Scientist: The target is the anti-sigma factor antagonist: MAETEGAAVPERLLITRTTTGDGVSLVVLAGEVDLDGSGRLREVLLASVESAPGTVVDFGEVGFLDSSGINVLISAHRAAESRGVWFRLAAPRDAVERVLRLVGVDALIPCYPSVERALTA

The starting minibinder is: GEEIIEEAKKYFEKELKEGDEEANAFYKLLKKFLLKPKNKEEFREKLDERGITPRQFKRLFTSYLNYYEREYKDPEIEEIIDFLRKKVEEL

The predicted pose of the binder on its target:
Amino acid sequence: MAETEGAAVPERLLITRTTTGDGVSLVVLAGEVDLDGSGRLREVLLASVESAPGTVVDFGEVGFLDSSGINVLISAHRAAESRGVWFRLAAPRDAVERVLRLVGVDALIPCYPSVERALTA
Amino acid sequence: GEEIIEEAKKYFEKELKEGDEEANAFYKLLKKFLLKPKNKEEFREKLDERGITPRQFKRLFTSYLNYYEREYKDPEIEEIIDFLRKKVEEL
């Protein structure tokens, strides 16, 4: 919003980061996670892992996830392990949930059916 | 089976042994949908079992091919990726 001057290409991935009362980072995604948005997502997730005791990534409004997004999630997970903080996925819709299961990320990174469950795990 | 399929299998199995989680994710797709099925009918059955449409699979798998083509400037991987692209187009 702050940088809307000029002929900007519409963003296909919206990323919102907030902090809970316990200091947990909540990263809410909307749209599609692909090459176009993966660099921004990587930056946000690594910053979250560096600054919070835990991170939840909310997929509730995400319609698509490809190799770029999957690689970002794996990178963030490994960074979290290195720092001794937790990293959790939440609320994937059917299509994204199936992709995560298909590539085995659901066995690598804890994934919960809701943000509430991810926060209280 | 085809020589290139065996080369792809060997290449990505080596990456798995080196602890490459990204390669592991891709290899699961390759194994389940291009190496194990004997024909198109088995391929479609594997997708149906998992609730994945051919379009969804192609979009996902192609994103991996693009990743490997972009990130790995190796003639061996380029040849494998070219073959796999053609294979996916036949699905």
């Amino acid at each position: 919003m702050a940088e809307t001057e000029g002929a900007a290409v519409p963003e296909r991935l919206l990323i919102t980061r907030t902090t809970t009362g316990d200091g947990v980072s909540l990263v809410v995604l909307a749209g599609e996670v692909d090459l176009d948005g993966s660099g921004r997502l990587r930056e946000v997730l690594l910053a979250s892992v560096e600054s919070a005791p835990g991170t939840v990534v909310d997929f509730g409004e995400v319609g698509f996830l490809d190799s770029s997004g999957i690689n970002v999630l794996i990178s963030a997970h490994r960074a979290a392990e290195s720092r001794g903080v937790w990293f959790r996925l939440a609320a994937p819709r059917d299509a994204v949930e199936r992709v995560l299961r298909l590539v085995g990320v659901d066995a690598l990174i804890p994934c919960y059916p809701s943000v509430e469950r991810a926060l209280t795990a | 089976g085809e020589e290139i399929i065996e080369e792809a299998k060997k290449y990505f199995e080596k990456e798995l042994k080196e602890g490459d989680e990204e390669a592991n994710a891709f290899y699961k797709l390759l194994k389940k949908f291009l190496l194990k099925p004997k024909n198109k009918e088995e391929f479609r059955e594997k997708l149906d079992e998992r609730g994945i449409t051919p379009r969804q699979f192609k979009r996902l798998f192609t994103s991996y091919l693009n990743y490997y083509e972009r990130e790995y400037k190796d003639p061996e991987i380029e040849e494998i990726i070219d073959f796999l692209r053609k294979k996916v187009e036949e699905l």

Colleague: Every structure and binding outcome here is computed, not measured.

Scientist: What would you expect from Ile52His, in a binder loop?

Colleague: Expect much weaker binding. Isoleucine rests against target Arg98. Histidine keeps that contact and adds target Leu102, while binder Glu21 gains a salt bridge to target Arg78. The contacts don't explain the loss, though the spot may prefer a nonpolar side chain.

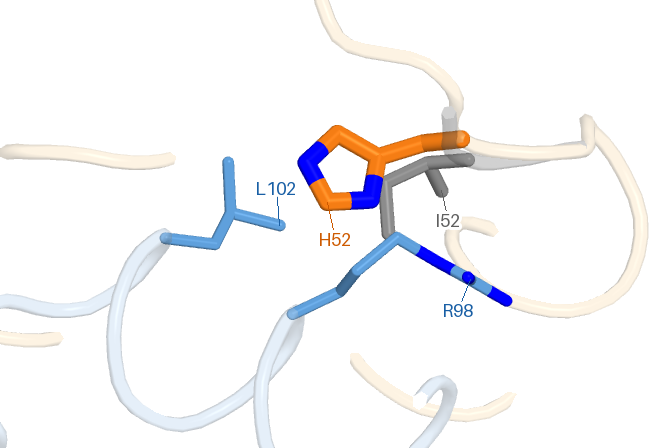
Ile52His beside target Arg98 and Leu102, with the old side chain gray, the new one orange and target residues blue. These views use one predicted model apiece and draw its polar contacts as dashes; the text counts only contacts that most of the models share.

Scientist: Does Glu21Asp, in the binder's second helix, make it stick better?

Colleague: No, predicted binding is far worse. Glutamate lies against target Ile74 and Leu108. Aspartate has the same charge but one fewer methylene to offer these greasy residues, and the variant has no reliable placement on the target.

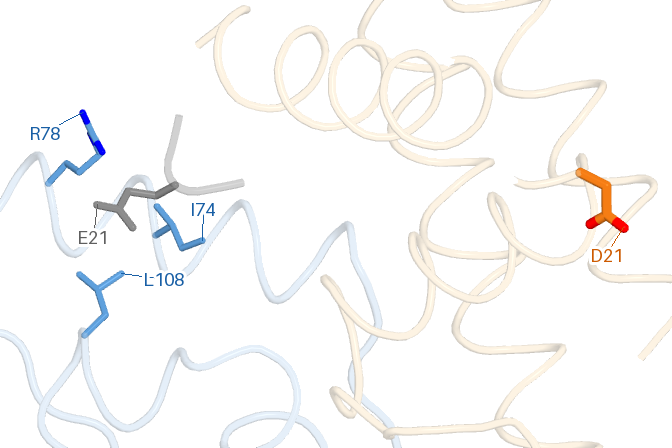
Glu21Asp laid onto the earlier design's pose, with target Ile74, Arg78 and Leu108.

Scientist: Would Arg59Glu, in the fourth helix, bind any differently from the running best?

Colleague: Yes, more weakly, as modelled. Arginine forms a salt bridge with target Glu32 and leans on target Phe64, despite the like charge of target Arg12 nearby. Glutamate loses the bridge, probably repelled by Glu32, and only grazes Phe64. Binder Gly51 also loses its backbone hydrogen bond to target Arg98.

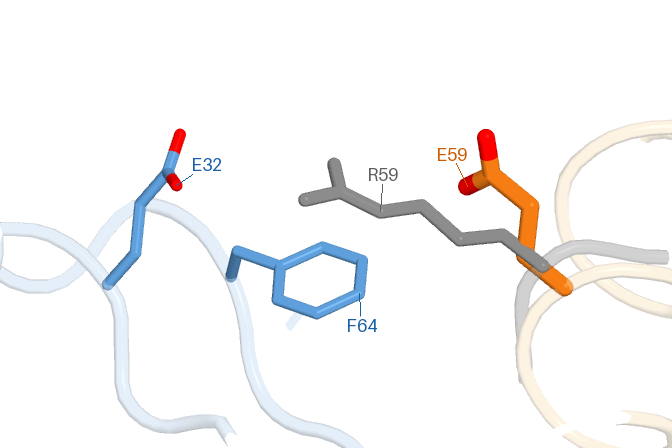
Arg59Glu with target Glu32 and Phe64.

Scientist: Briefly: Ser63Thr, in the same helix, and binding?

Colleague: It severely impairs predicted binding. Serine sits against target Asp66 and hydrogen-bonds with both the backbone and side chain of target Ser67. Threonine keeps all of this, so the contacts give no explanation. Its extra methyl may fit poorly.

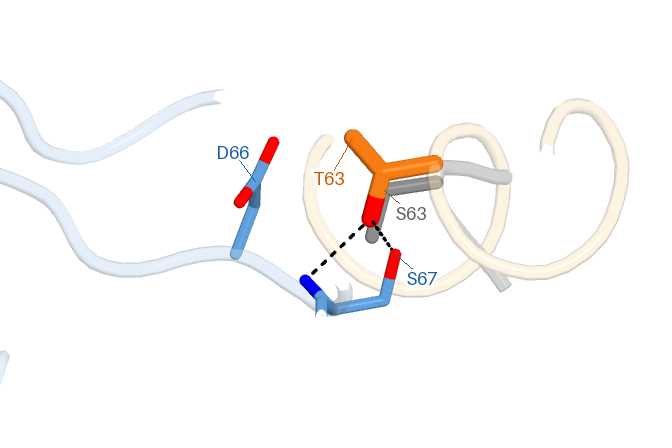
Ser63Thr with target Asp66 and Ser67.

Scientist: Is Ser63Ala predicted to improve on the running best?

Colleague: No, it is a large step backward, with no dependable bound arrangement. Alanine lacks the hydroxyl that bonds to target Ser67. Taken with threonine, this suggests the position needs both a hydroxyl and a small size.

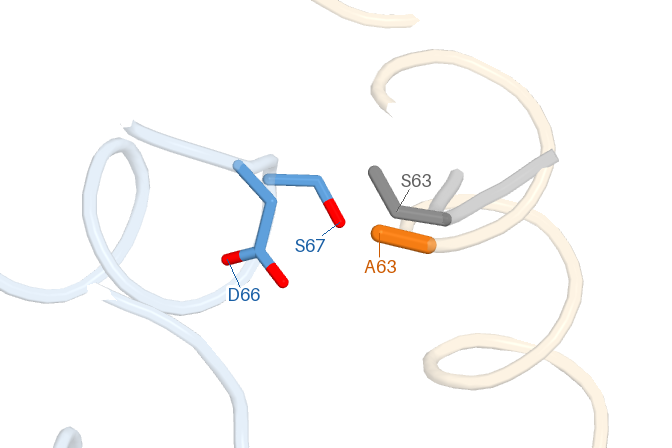
Ser63Ala with target Asp66 and Ser67.

Scientist: Does the Ile52Thr variant retain less affinity?

Colleague: Yes, less is predicted. The loop residue trades target Arg98 for Leu102, which binder Arg50 now also touches. Threonine is branched like isoleucine but smaller and polar. As with histidine, lost nonpolar character may be the cost.

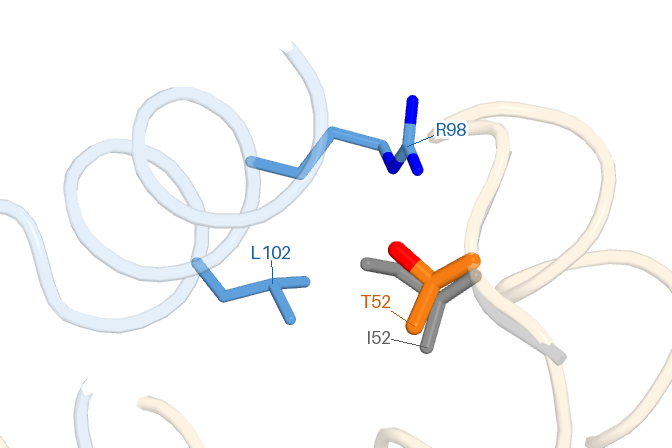
Ile52Thr with target Arg98 and Leu102.

Scientist: What would you expect from Tyr64Asn, in the fourth helix?

Colleague: Expect much weaker binding. The binder's tyrosine covers target Ser67 and Ile70, and with asparagine the complex has no convincing pose. A short amide probably cannot replace the ring's broad surface.

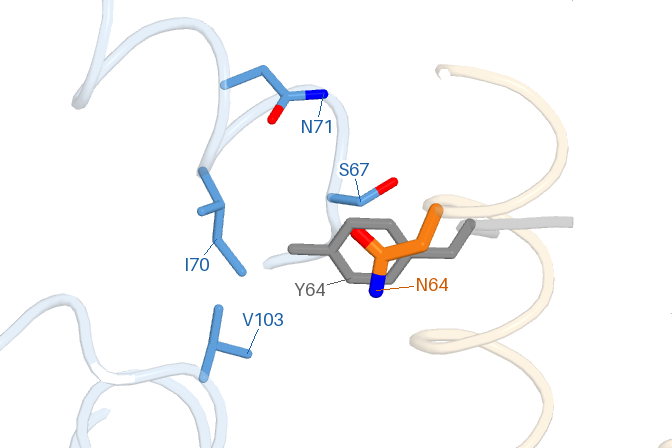
Tyr64Asn with target Ser67, Ile70, Asn71 and Val103.

Scientist: Does Tyr67Asn, a turn further along, help the binder stick?

Colleague: No, it worsens predicted binding. Both side chains only brush target Ser67 and Asn71. Elsewhere, binder Glu21 pairs with target Arg78, and binder Glu22 gains a hydrogen bond to target Asn71 but leaves target Ile74. That lost packing might matter, but the cause is unclear.

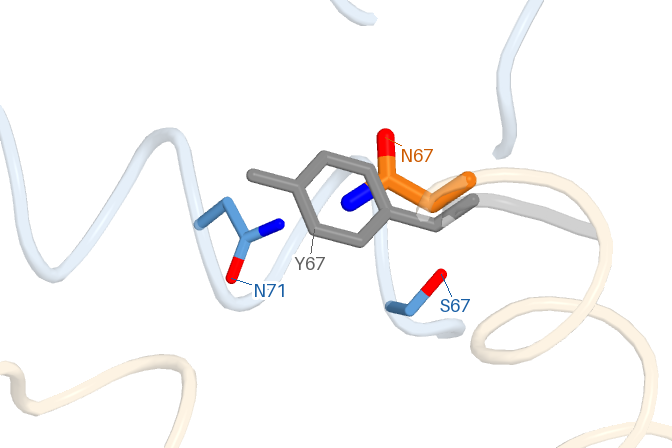
Binder Tyr67Asn with target Ser67 and Asn71.

Scientist: Would Leu29Val, in the second helix, bind any differently?

Colleague: Yes, more weakly in the prediction. Both residues meet the hydrophobic pair of target Leu102 and Val103. Valine is shorter and less suited to helices, so it may fill the same space less well.

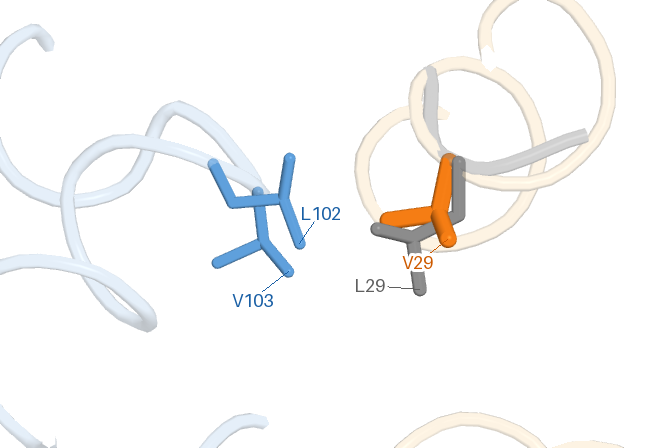
Leu29Val with target Leu102 and Val103.

Scientist: And Leu29Pro?

Colleague: It greatly impairs predicted binding, leaving the binder's position uncertain. Proline lacks leucine's reach toward target Leu102 and Val103, and has no backbone NH to sustain the helix, so it probably harms both packing and fold.

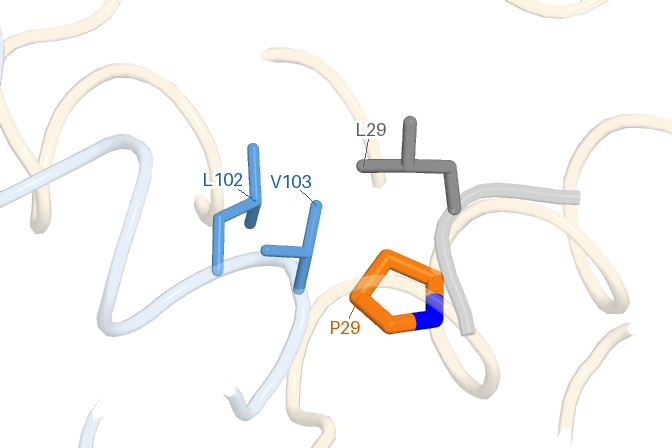
Leu29Pro laid onto the earlier design's pose, with target Leu102 and Val103.

Scientist: Is Glu22Gln, also in the second helix, a predicted improvement?

Colleague: No, it is roughly equal and isn't kept. Glutamate touches target Asn71 and Ile74. Glutamine keeps Asn71, gives up Ile74 and hydrogen-bonds to the backbone of target Ser67. Binder Glu21 also pairs with target Arg78, and binder Ala25 meets target Val103. The charge at binder position 22 seems dispensable.

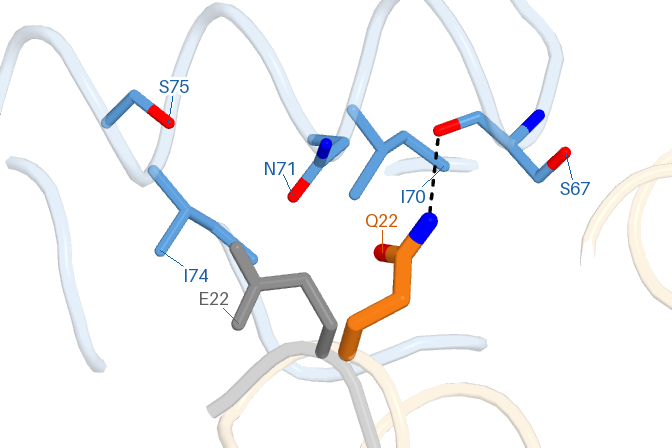
Glu22Gln with target Ser67, Ile70, Asn71, Ile74 and Ser75.

Scientist: Does the Tyr64Lys variant retain less affinity?

Colleague: Yes, far less is predicted, and no trustworthy pose emerges. Lysine is longer than asparagine, but flexible and charged. Neither offers the flat ring that covers target Ser67 and Ile70, which may explain both results.

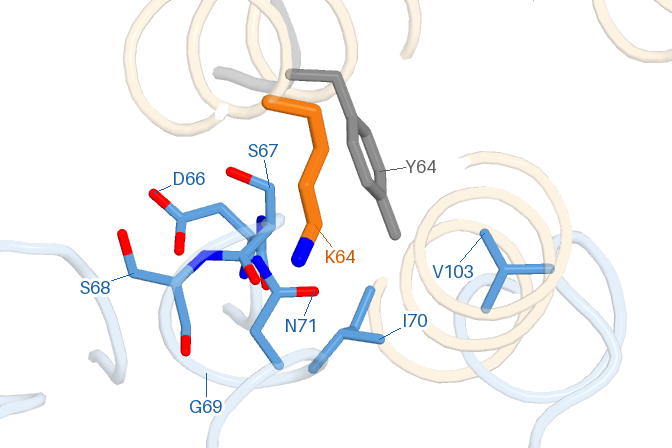
Tyr64Lys laid onto the earlier design's pose, with target residues including Ser67, Ile70 and Asn71.

Scientist: What would you expect from Arg59Lys?

Colleague: Expect weaker binding. Lysine keeps the positive charge and the contact with target Phe64, yet loses the salt bridge to target Glu32. The bridge seems to depend on arginine's reach and forked tip as well as its charge.

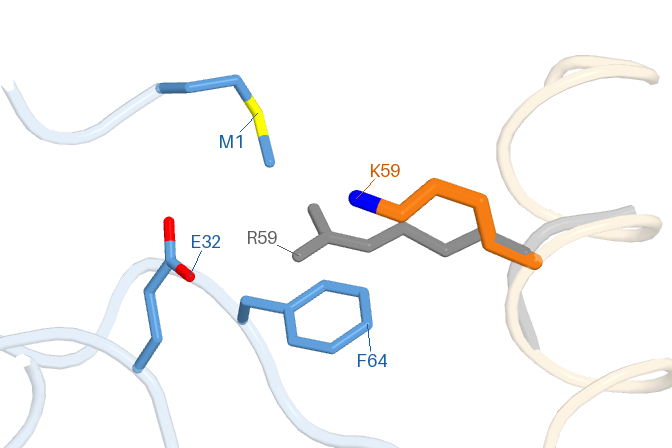
Arg59Lys with target Met1, Glu32 and Phe64.

Scientist: Does Gln56Tyr, in the fourth helix, make the binder stick better?

Colleague: Yes, it improves predicted binding and becomes the running best. Glutamine hardly reaches target Ala95. Tyrosine nestles against target Phe64, Ala95 and Val99 and hydrogen-bonds to the backbone of target Leu65. Its ring apparently fills an underused hydrophobic patch while its hydroxyl finds a polar partner. On the binder's second helix, Ala25 and Lys28 now meet target Val103, and Lys32 meets target Leu102.

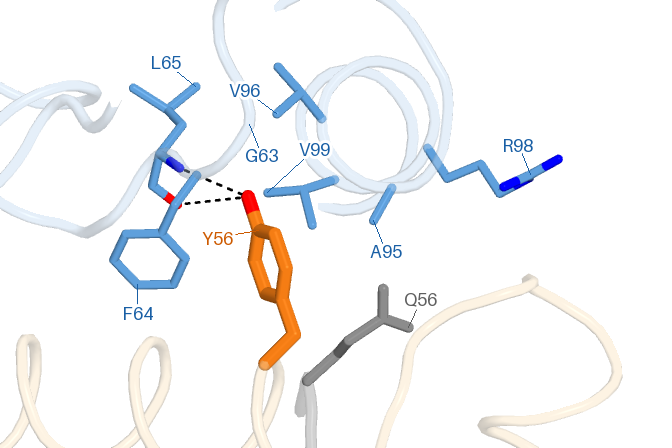
Gln56Tyr with target residues including Phe64, Leu65, Ala95 and Val99.

Scientist: With Tyr56 carried forward, would Ala25Pro bind any differently?

Colleague: Yes, more weakly, as computed. Proline touches target Val103 just as alanine does, but binder Glu21 loses target Ile74 and binder Glu22 loses target Asn71. Proline probably distorts the second helix, shifting the preceding turn.

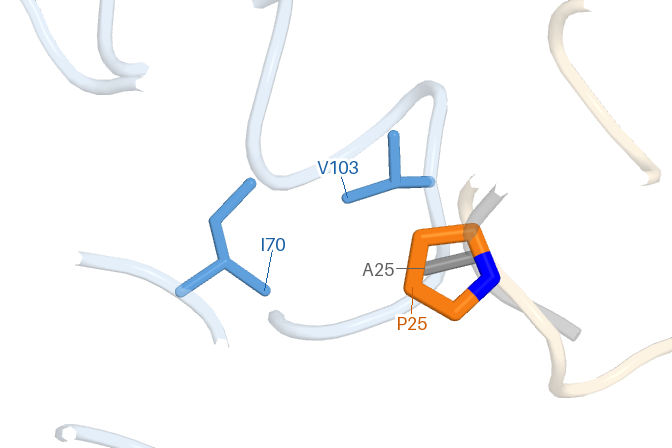
Ala25Pro with target Ile70 and Val103.

Scientist: Briefly: Phe33Tyr, further along that helix?

Colleague: It impairs predicted binding. Phenylalanine rests on target Leu102, whereas tyrosine makes no lasting contact with the target. The added hydroxyl may be awkward in these nonpolar surroundings.

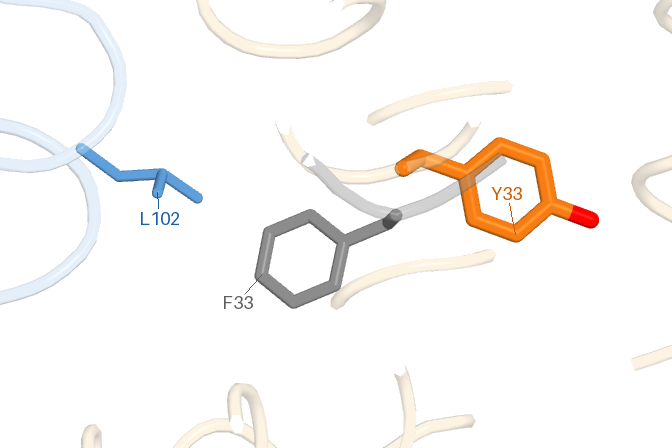
Phe33Tyr with target Leu102.

Scientist: Is Glu21Asp a predicted improvement in a trial with Tyr56 present?

Colleague: No, it is again a large step backward. Here glutamate touches target Ile74, while aspartate touches Ile74 and Leu108 and forms a salt bridge with target Arg78. The contacts don't account for the loss. Aspartate's poorer helix propensity could contribute in both trials.

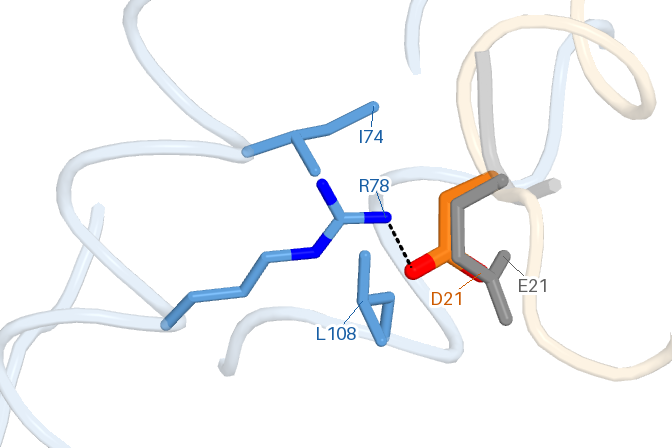
Glu21Asp with target Ile74, Arg78 and Leu108.

Scientist: Does the Arg59Tyr variant retain less affinity?

Colleague: Yes, less is predicted. In the running best, arginine bridges to target Glu32 and Asp34. Tyrosine keeps only the packing on target Phe64. Binder Ile52 gains target Leu102, but binder Glu21 and Ala25 lose target Ile74 and Val103, respectively. All three replacements for Arg59 give up the Glu32 bridge, a likely common cause.

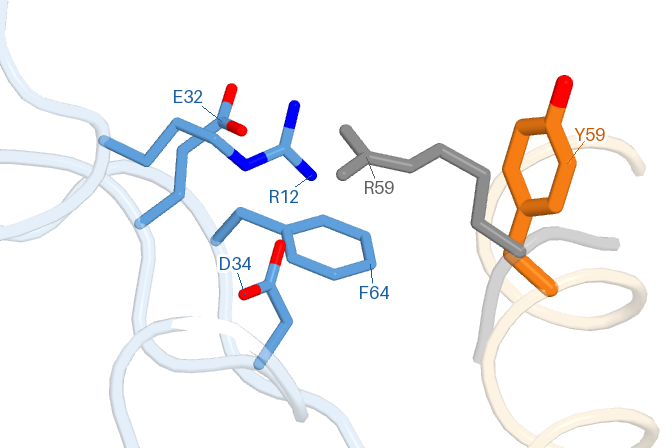
Arg59Tyr with target Arg12, Glu32, Asp34 and Phe64.

Scientist: What would you expect from Lys28Arg, in the second helix?

Colleague: Expect stronger binding, making this the new running best. Lysine simply lies against target Val103. Arginine keeps that contact, extends to target Gly104 and hydrogen-bonds to the Val103 backbone. The charge is unchanged, so the gain probably comes from its broader tip bonding where this target helix ends.

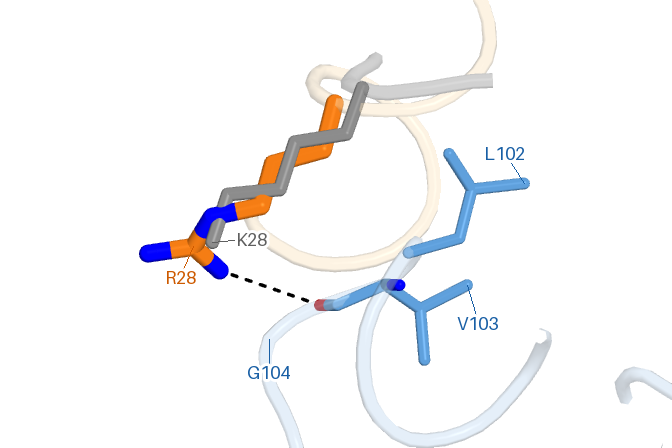
Lys28Arg with target Leu102, Val103 and Gly104.

Scientist: Which design is best overall?

Colleague: The one carrying Gln56Tyr and Lys28Arg. It is predicted to bind far better than the start, with a confidently modelled interface.

Its sequence is: GEEIIEEAKKYFEKELKEGDEEANAFYRLLKKFLLKPKNKEEFREKLDERGITPRYFKRLFTSYLNYYEREYKDPEIEEIIDFLRKKVEEL

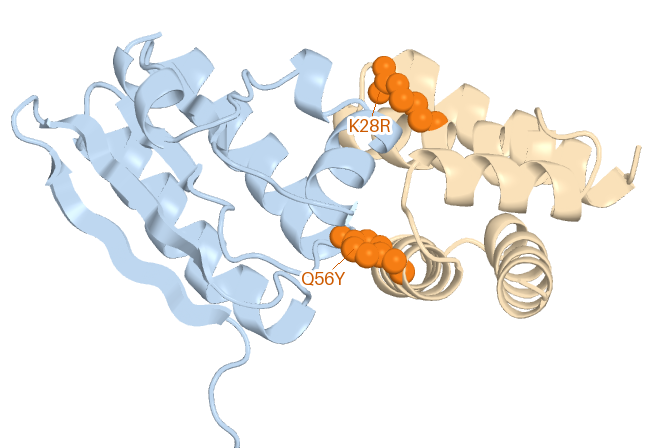
The whole final complex, target pale blue and binder pale orange, with side chains that differ from the start as orange spheres.

Scientist: What does this target want from a binder?

Colleague: The predictions favor nonpolar packing combined with well-placed polar bonds. On the binder's fourth helix, that means tyrosine at 56 for the patch of target Phe64, Ala95 and Val99, and arginine at 59 for target Glu32. They also favor a small serine at 63 to bond with target Ser67, and a tyrosine ring at 64 beside it. Binder Leu60, against target Asp66 and Val99, and binder Arg70, against target Leu35, contribute contacts but are untested.

On the second helix, they favor glutamate over aspartate at 21, leucine at 29 for target Leu102 and Val103, and arginine at 28 for the Val103 backbone. Position 22 tolerates glutamine. Binder Phe33 and Tyr67 seem worth keeping despite making little contact in the final model, as does Ile52 against target Arg98.

The predictions argue against proline in the second helix, polar replacements at 33, 52 or 64, and shortening the side chains at 21 or 29. Even conservative changes can be costly, and extra contacts alone do not guarantee better predicted binding. Both gains come from larger side chains that add packing together with a hydrogen bond to the target's backbone.